A binder for this site on the stress-response A/B barrel domain-containing protein has to reconcile two kinds of chemistry. The target's helices and adjoining loops expose prolines and other nonpolar side chains among acids and bases, so an antibody must cover the greasy patches without leaving a neighbouring charge buried and unpaired. All structures and binding outcomes here are computed predictions, and none comes from an assay.

The target sequence is: MVKHLVMWNFREDFPEEKKEEMAKEADARLKALVGQIKGLTYAEMKRNRLPGSSRDLLLVSELETVEDLEAYQTHPLHVAVANEVIKPAACDRVCFDYEM

The starting antibody Fv, numbered sequentially along each chain, is: VH: EVQLLESGGGLVQPGGSLRLSCAASGFTFSSYFMSWVRQAPGKGLEWVSSIDQGGDYTYYADSVKGRFTISRDNSKNTLYLQMNSLRAEDTAVYYCARDDYLNPFGEFDDDVWGQGTTVTVSS VL: QAVLTQPASLSASPGASASLTCTLRSGFSVSFRMIYWYQQKPGSPPQYLLRYFSDSYKQQGSGVPSRFSGSKDASANAGILLISGLQSEDEADYYCMIAYNLVQVFGGGTKLTVL

Computed backbone of the complex, before any changes:
């Protein structure tokens, strides 16, 4: 079991009034991938509202194996969500993966 | 120079078959999602089918599902469309298109279209 | 019901601006869609013009003049292609497209006449 954590900031010109809607859209679309992508067992997008955090957005995901994580990153369904919702709104990506 | 060159169009009777090919050059073919888009005479553009980089996932418009099969040979830089059980409404110019929409290796690249190959289905 | 609706035709004078709309059906939000635009002249294949998500996330096609630009009208749930300084060669059919879960959907196209 592999935990895949990714964080971003919103782009500077992304409208404040759209941030909540974007986070909800990303969360819904990422959750819909569970059961559609081999080895993806969990996905959730969280929006940070606490003033001390260094990033605005957190993806929490779980995959069965490292091989599944590698395939997931280039899987067409995942890339569609990344390109349609995340990349247009988000920047300063950092990633942290670990085995459970 | 990025180029897409379609071939295999022609005149065919209803119920017949054709196989379209699209030869790609000037880019790393295996890194791109590829599509077929058609245009009936005097009509707008209609998406037909798409295939992912490795050929593992294929997608079809409802109008062609079960009759058309998209495939690719990355060793030959070639995209294919096998068209079976052809109908008069399949008469169109068929365009091969490179989709940058799902390019995992870059920010953006141009969408690229071929010149098209004409399929005419008539008795 | 069509996913994307474009007016069938639009006329504008040389040197003026044309604003071509691409309206998304209820259930699709323009705020979360990359809108692609294509130009097609008679007897030619479609040519990619640009894609637009926001002012910070967009791309102009290679060789496409800067007088072509994209925008959105969120209140109308529409993508917009703006062509400023209209020239006679801008007379063409214009298509919008969205990609959603690997399905591509085109609008019906707008015939732009420059008179």
């Amino acid at each position: 079991m592999v935990k895949h954590l990714v964080m971003w900031n919103f782009r500077e010109d992304f409208p404040e009034e759209k941030k909540e809607e974007m986070a909800k859209e990303a969360d819904a679309r990422l959750k819909a991938l569970v059961g559609q992508i081999k080895g993806l067992t969990y996905a959730e997008m969280k929006r940070n509202r606490l003033p001390g955090s260094s990033r605005d957005l957190l993806l929490v995901s779980e995959l069965e194996t490292v091989e599944d994580l590698e395939a997931y990153q280039t899987h067409p369904l995942h890339v569609a969500v990344a390109n349609e919702v995340i990349k247009p709104a988000a920047c300063d990506r950092v990633c942290f993966d670990y085995e459970m | 120079e990025v180029q897409l060159l379609e071939s295999g169009g022609g005149l065919v009777q209803p119920g017949g078959s054709l196989r379209l090919s699209c030869a790609a050059s000037g880019f790393t073919f295996s890194s791109y999602f590829m599509s077929w888009v058609r245009q009936a005479p005097g009509k707008g553009l209609e998406w037909v089918s798409s295939i992912d980089q490795g050929g593992d996932y294929t997608y079809y418009a409802d109008s062609v599902k079960g009759r058309f099969t998209i495939s690719r040979d990355n060793s030959k830089n070639t995209l294919y469309l096998q068209m079976n059980s052809l109908r008069a409404e399949d008469t169109a110019v068929y365009y091969c298109a490179r989709d940058d929409y799902l390019n995992p290796f870059g920010e953006f690249d141009d969408d690229v279209w071929g010149q098209g190959t004409t399929v005419t289905v008539s008795s | 019901q069509a996913v994307l609706t474009q007016p069938a035709s639009l006329s504008a004078s040389p040197g003026a601006s044309a604003s071509l709309t691409c309206t998304l059906r209820s259930g699709f939000s323009v705020s979360f869609r990359m809108i692609y635009w294509y130009q097609q002249k008679p007897g030619s294949p479609p040519q990619y013009l640009l894609r637009y998500f926001s002012d910070s996330y967009k791309q102009q096609g290679s060789g496409v003049p800067s007088r072509f630009s994209g925008s959105k009208d969120a209140s109308a749930n529409a993508g917009i292609l703006l062509i400023s300084g209209l020239q006679s060669e801008d007379e063409a059919d214009y298509y919008c497209m969205i990609a959603y879960n690997l399905v591509q959907v085109f609008g019906g196209g707008t015939k732009l006449t420059v008179l």

At the start, the heavy chain meets the target between His75 and Glu84. The light chain shares that stretch and also reaches target Lys87, Pro88 and several residues from Arg11 to Arg29. Each round alters the incumbent, the best design so far, and is judged against it.

Round 1 changes light-chain Phe32 to Arg and light-chain Asp55 to Lys, and predicted affinity sinks below the incumbent's. Phe32, in CDR-L1, rests against target Glu21 and Met22, while Asp55, in CDR-L2, only grazes target Asp13. The variant cannot be placed reliably on the target. Losing the nonpolar ring is a plausible cause, but the two effects cannot be separated, and neither replacement is kept.

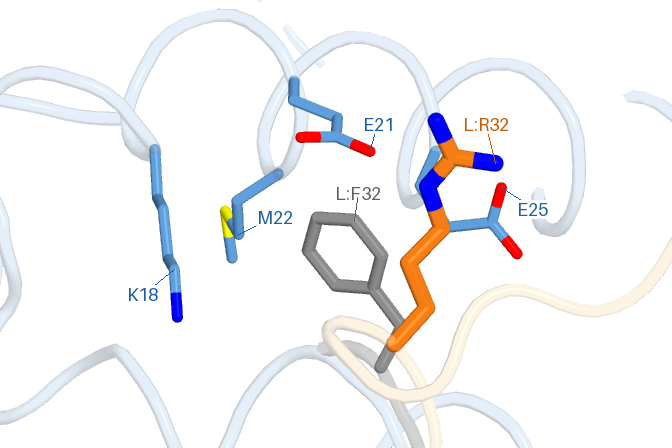
Light-chain Phe32 to Arg is laid onto the earlier design's pose, with the old side chain gray, the new one orange, and target Lys18, Glu21, Met22 and Glu25 blue. These views use one predicted model apiece and draw its polar contacts as dashes; the text goes by what most predictions agree on, which may be fewer bonds.

In round 2, the model suggests that light-chain Leu102 to Val leaves affinity higher than before. In CDR-L3, the leucine touches target Pro76 and Ala80, whereas the valine touches only Pro76. Elsewhere, light-chain Ser31 gains a hydrogen bond to target Lys18. The shorter side chain may let the light chain settle more comfortably. This variant becomes the incumbent.

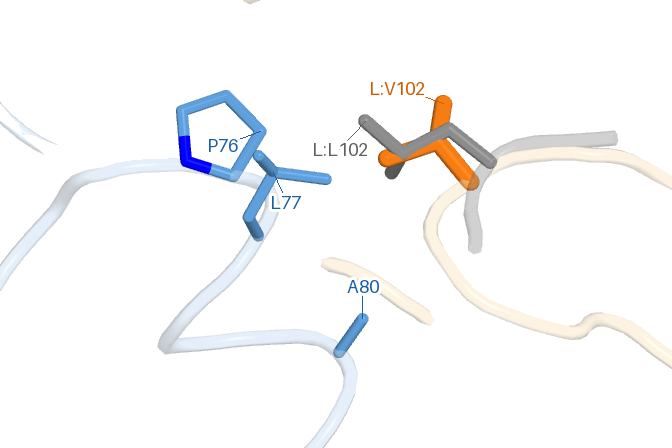
Light-chain Leu102 to Val is shown beside target Pro76, Leu77 and Ala80.

Round 3 tries light-chain Arg33 to Lys, which ties with the incumbent on predicted affinity. The CDR-L1 arginine lies near the like charge of target Arg29. Lysine makes no lasting contact, and light-chain Ser31 stops packing against target Lys18. Any relief from repulsion may be offset by that loss, and Arg33 stays.

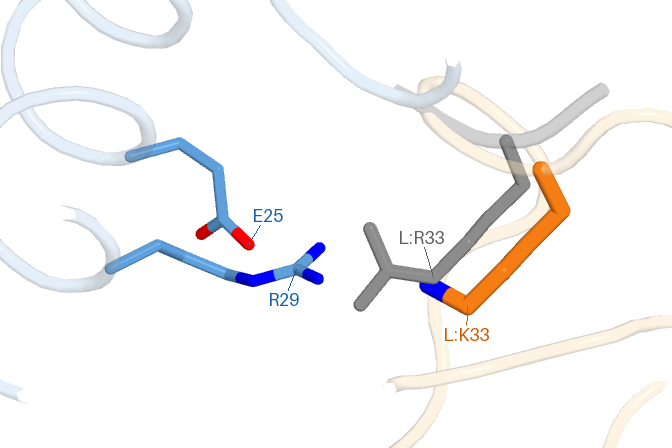
Light-chain Arg33 to Lys is shown with target Glu25 and Arg29.

Round 4 changes light-chain Ser56 to Tyr and light-chain Tyr57 to Glu. The binder's modelled grip is greatly loosened. In the incumbent's CDR-L2, Ser56 forms backbone and side-chain hydrogen bonds with target Asp13, and Tyr57 lies against target Arg11, Lys87 and Pro88. No dependable pose emerges for the variant. Glutamate might seem suited to two basic neighbours, but it lacks a ring's broad packing surface. Either replacement could be responsible, and both are dropped.

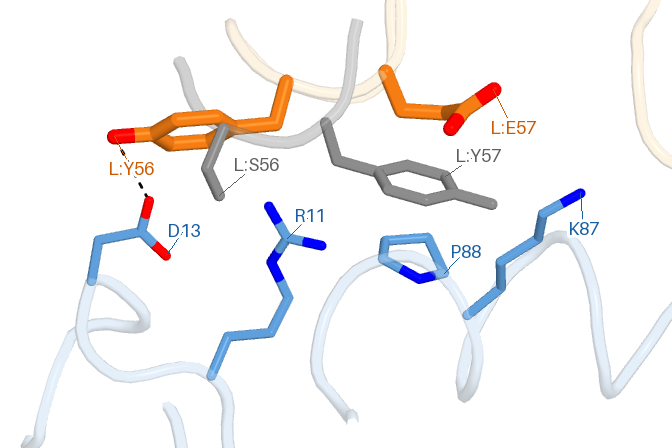
Light-chain Ser56 to Tyr and Tyr57 to Glu appear with target Arg11, Asp13, Lys87 and Pro88.

With light-chain Ala99 to Leu in round 5, affinity is expected to stay level. The CDR-L3 alanine scarcely reaches target Glu84, and leucine packs against it. Light-chain Val102 also picks up target Leu77, but light-chain Ser56 loses its backbone hydrogen bond to target Asp13. The exchange seems to balance out, so Ala99 remains.

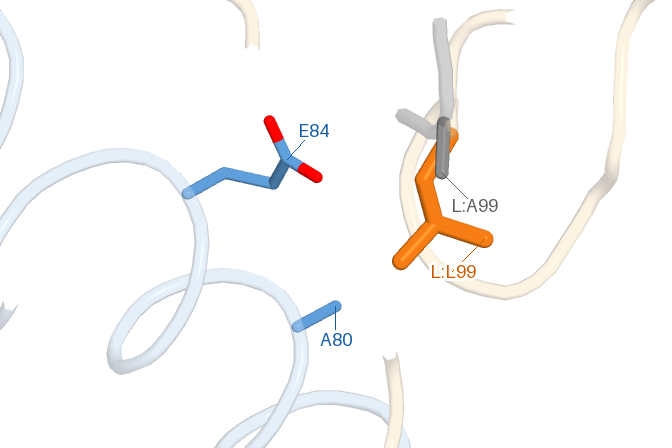
Light-chain Ala99 to Leu is shown near target Ala80 and Glu84.

For round 6, the model suggests that heavy-chain Phe105 to Arg leaves affinity where it was. Neither side chain holds a contact with the target from this CDR-H3 position, which probably explains why so large a chemical change matters so little. The incumbent stands.

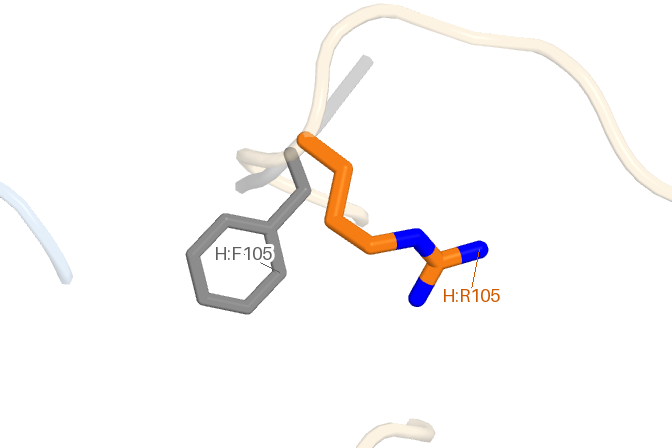
Heavy-chain Phe105 to Arg is shown with no target residue close enough to draw.

In round 7, the heavy-chain Pro104 to Ile variant ties on computed affinity. The CDR-H3 proline sits against target Val79, and isoleucine keeps that contact while extending to target Thr74. The added packing brings no evident benefit, and proline is retained.

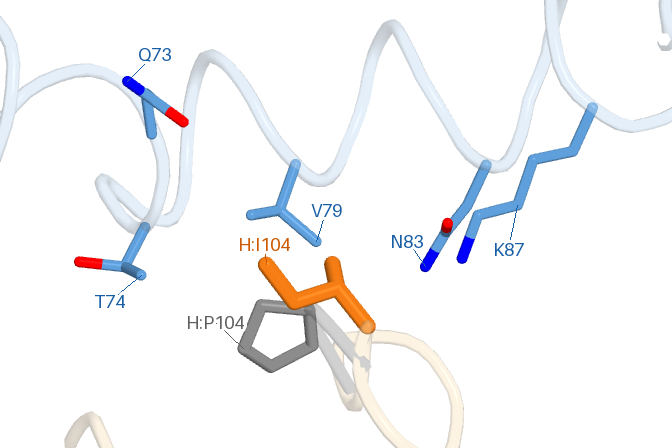
Heavy-chain Pro104 to Ile appears among target Thr74, Val79, Asn83 and Lys87.

Round 8 combines light-chain Ser54 to His with light-chain Tyr57 to Asp. The predicted grip becomes far weaker. Ser54 only brushes target Asp13, whereas Tyr57 covers target Arg11, Lys87 and Pro88. The variant's own contacts are too uncertain to describe. A second large loss with an acid at position 57 points toward the missing ring, though neither round isolates it. The pair is discarded.

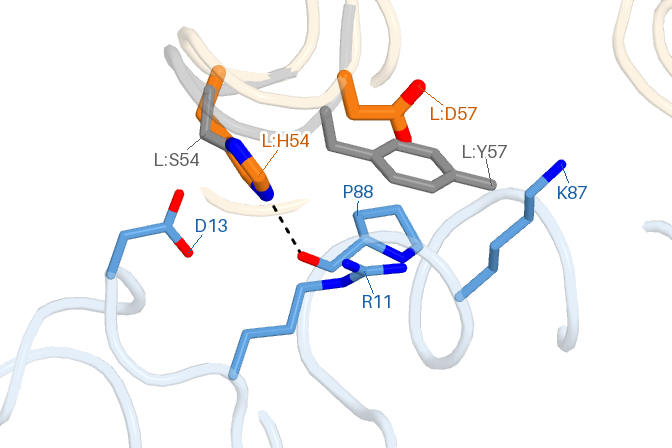
Light-chain Ser54 to His and Tyr57 to Asp appear with target Arg11, Asp13, Lys87 and Pro88.

Round 9 takes heavy-chain Tyr57 to Val, and predicted affinity falls far below the incumbent's. This tyrosine, in CDR-H2, lies against target His75 and Pro76. The valine variant has no trustworthy pose, but a short, branched side chain probably cannot match the reach and flat face of a ring. The tyrosine stays.

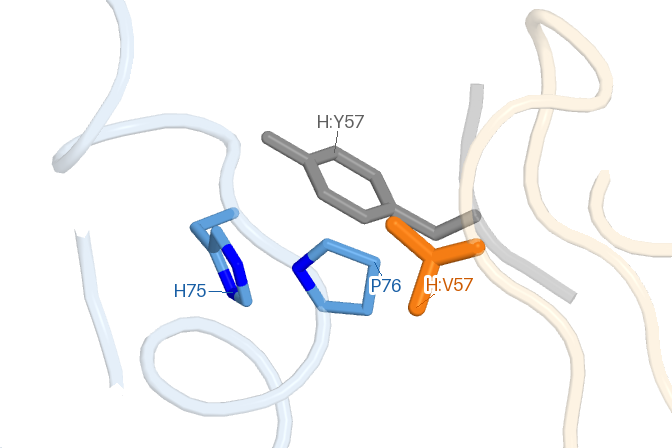
Heavy-chain Tyr57 to Val is shown beside target His75 and Pro76.

In round 10, the model suggests that heavy-chain Pro104 to Leu leaves affinity about the same. Like isoleucine, leucine adds target Thr74 to the existing contact with Val79. The position seems to accept larger aliphatic side chains without rewarding them, and the replacement is not kept.

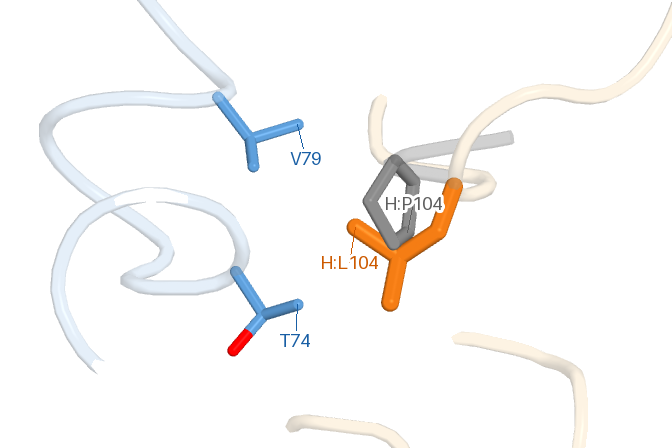
Heavy-chain Pro104 to Leu is shown with target Thr74 and Val79.

Round 11 tests light-chain Asn101 to Leu, which loses heavily on predicted affinity. The CDR-L3 asparagine hydrogen-bonds to target Arg29. Leucine is similar in size, but its side chain cannot form that bond, and the variant finds no convincing placement. The position probably needs a polar partner for the arginine, and Asn101 remains.

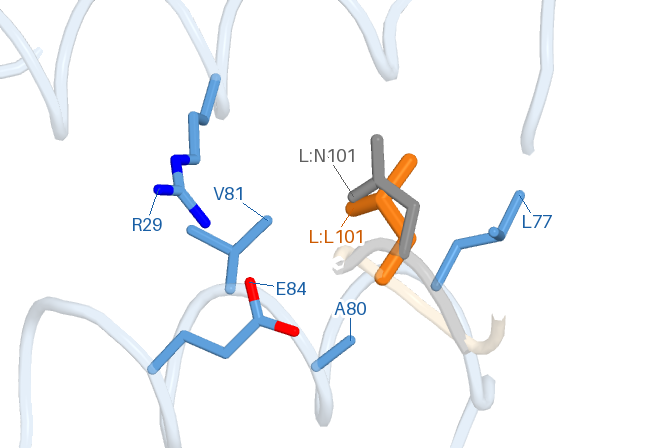
Light-chain Asn101 to Leu appears among target Arg29, Leu77, Ala80, Val81 and Glu84.

Round 12 changes light-chain Tyr57 to Trp. The modelled grip is kept as it was. Tryptophan covers target Arg11, Lys87 and Pro88 just as tyrosine does, although light-chain Ser56 loses its backbone hydrogen bond to target Asp13. Set beside the acidic variants, this suggests that an aromatic face is what counts here. Tyrosine is retained.

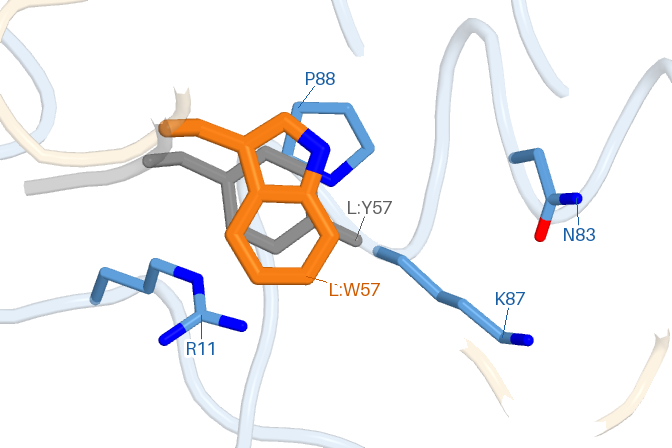
Light-chain Tyr57 to Trp is shown with target Arg11, Asn83, Lys87 and Pro88.

Round 13 pairs heavy-chain Leu102 to Met with light-chain Met34 to Ile, and predicted affinity rises far above the incumbent's. In CDR-H3, methionine keeps the leucine's contacts with target Val79 and Ala80 and adds Pro76. In CDR-L1, Met34 has no stable contact, whereas isoleucine meets target Pro88. Light-chain Phe53 also gains target Ala89. A flexible side chain at one position and a branched one at the other may fit these nonpolar patches more closely, but neither can be credited alone. Both pass into the new incumbent.

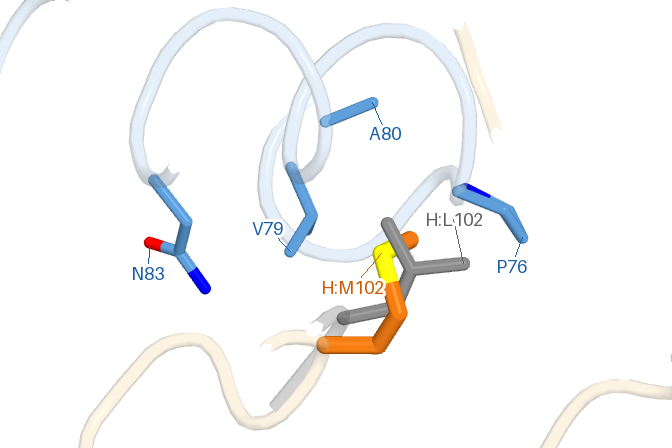
Heavy-chain Leu102 to Met is shown against target Pro76, Val79, Ala80 and Asn83.

In round 14, the model suggests that heavy-chain Pro104 to Leu with light-chain Phe53 to Leu leaves affinity lower than before. Leu104 preserves the proline's packing against target Val79 and its backbone hydrogen bond to target Lys87, and adds Thr74. In CDR-L2, Phe53 spans target Phe14, Pro88 and Ala89, but leucine reaches only Pro88. CDR-L1 contacts shift too: light-chain Ile34 moves from target Pro88 to Glu84, light-chain Phe32 gains a backbone hydrogen bond to target Arg29, and light-chain Ser31 and Arg33 let go of target Lys18 and Glu25. Since Pro104 to Leu is neutral in round 10, the lost ring is the likelier cause. Neither replacement is kept.

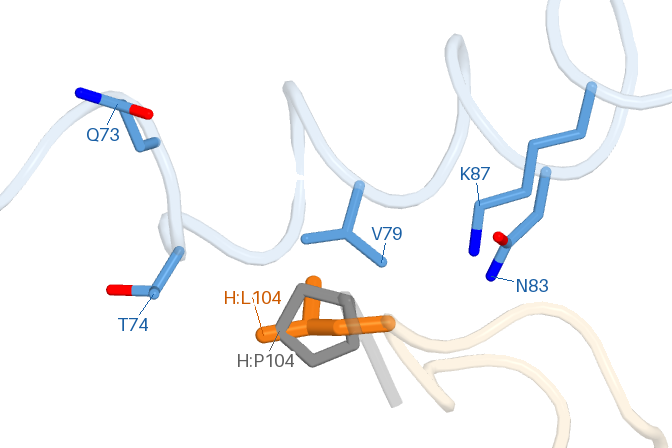
Heavy-chain Pro104 to Leu appears among target Thr74, Val79, Asn83 and Lys87.

Round 15 tries light-chain Ser31 to Gly, which loses by a wide margin on computed affinity. The serine rests against target Lys18, and glycine holds no contact. So small a contact hardly explains so large a loss, although glycine may also make CDR-L1 more flexible. Serine stays.

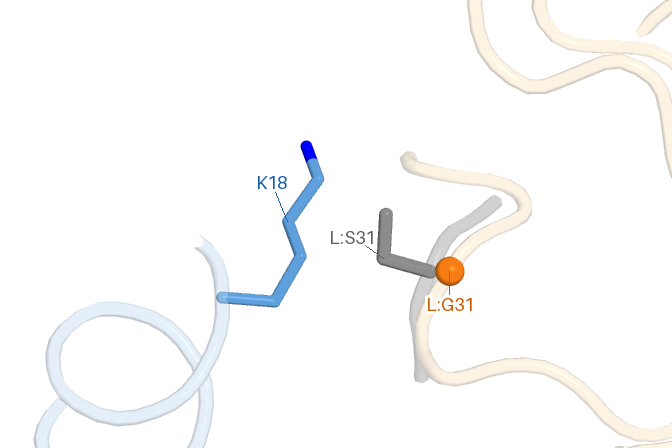
Light-chain Ser31 to Gly is shown beside target Lys18.

Round 16 changes heavy-chain Pro104 to Glu. The predicted grip is loosened. Glutamate trades the proline's contacts with target Val79 and Lys87 for packing and a salt bridge with target Arg93, which heavy-chain Phe105 now touches too. Nearby hydrogen bonds rearrange, and heavy-chain Met102 comes away from target Pro76 and Val79. The new charge pair appears to draw CDR-H3 off more valuable nonpolar contacts, and the incumbent stands.

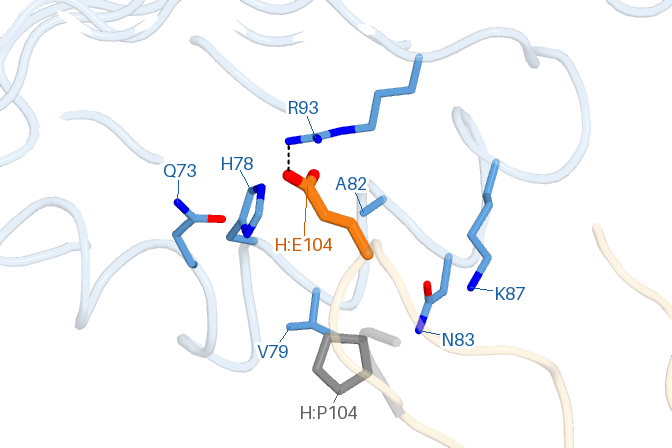
Heavy-chain Pro104 to Glu is shown with target Val79, Asn83, Lys87 and Arg93.

With light-chain Ser31 to Glu and light-chain Ser56 to Thr in round 17, affinity is expected to drop below the incumbent's. Glutamate still touches target Lys18 but brings its charge close to target Glu21. Threonine leans on target Asp13 without the serine's hydrogen bonds. Repulsion, lost bonding or both could account for the result, and both serines remain.

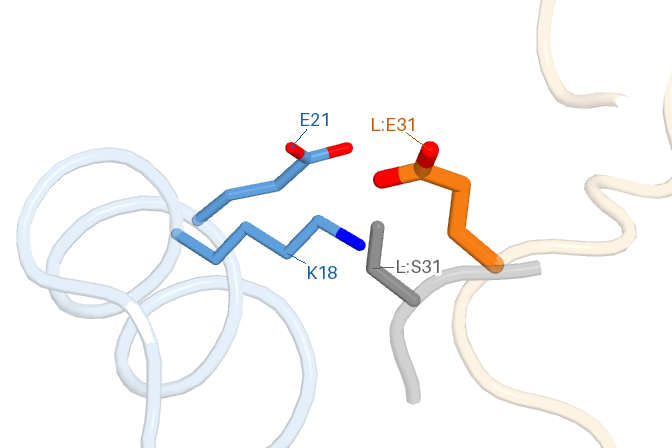
Light-chain Ser31 to Glu is shown with target Lys18 and Glu21.

In round 18, the model suggests that light-chain Phe32 to Leu leaves affinity higher than before. Leucine keeps the ring's contacts with target Glu21, Met22 and Glu25 and adds target Phe14. This position appears to need nonpolar bulk of a suitable shape, with no requirement for a ring. The replacement is carried forward.

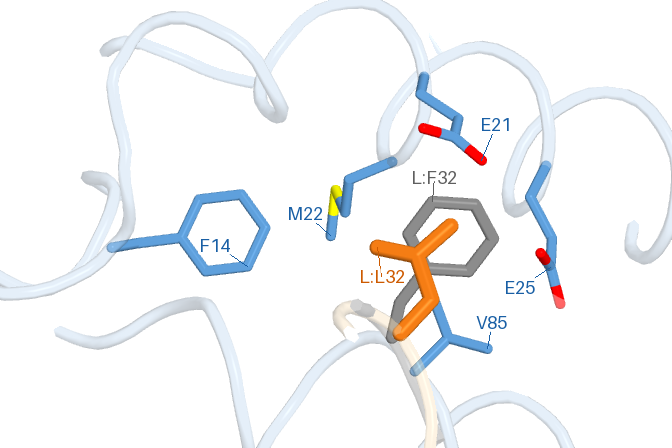
Light-chain Phe32 to Leu appears among target Phe14, Glu21, Met22, Glu25 and Val85.

The best design overall therefore carries heavy-chain Leu102 to Met together with light-chain Phe32 to Leu, Met34 to Ile and Leu102 to Val. It is predicted to bind far better than the start, and its interface is modelled with confidence.

Its sequence is: VH: EVQLLESGGGLVQPGGSLRLSCAASGFTFSSYFMSWVRQAPGKGLEWVSSIDQGGDYTYYADSVKGRFTISRDNSKNTLYLQMNSLRAEDTAVYYCARDDYMNPFGEFDDDVWGQGTTVTVSS VL: QAVLTQPASLSASPGASASLTCTLRSGFSVSLRIIYWYQQKPGSPPQYLLRYFSDSYKQQGSGVPSRFSGSKDASANAGILLISGLQSEDEADYYCMIAYNVVQVFGGGTKLTVL

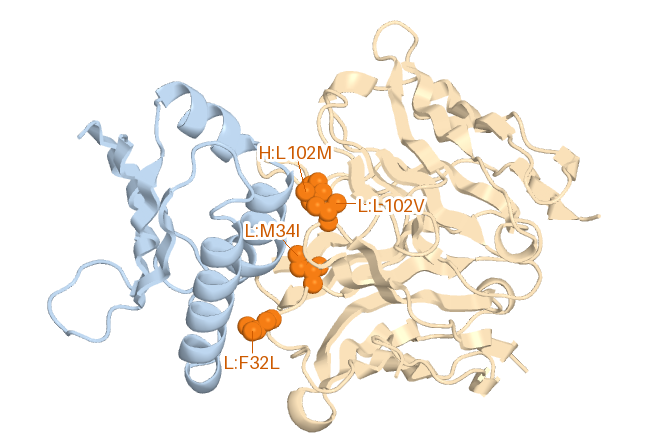
The whole final complex shows the target in pale blue and the binder in pale orange, with side chains that differ from the start as orange spheres.

The predictions favor a binder that fits nonpolar side chains closely to three patches on this target. Around target Pro76, Val79 and Ala80, they favor an aromatic ring at heavy-chain 57 and a compact valine at light-chain 102. Around target Pro88, they favor phenylalanine at light-chain 53 and tyrosine or tryptophan at light-chain 57. Heavy-chain Met102 and light-chain Ile34 serve these two patches respectively and are supported only as a pair. Near target Phe14 and Met22, leucine is preferred at light-chain 32. Around this packing, small polar side chains are favored: light-chain Asn101 for target Arg29, light-chain Ser31 beside target Lys18 and, less certainly, light-chain Ser56 for target Asp13.

The same predictions argue against glycine at light-chain 31, leucine at light-chain 101, and giving up the rings that cover the target's prolines. Every variant that puts a new charge on a well-packed position fares worse, even with an opposite charge nearby, though most of these carry a second replacement. Extra aliphatic bulk at heavy-chain 104 or light-chain 99 is tolerated but brings no predicted gain, so a new contact is best judged together with what it disturbs.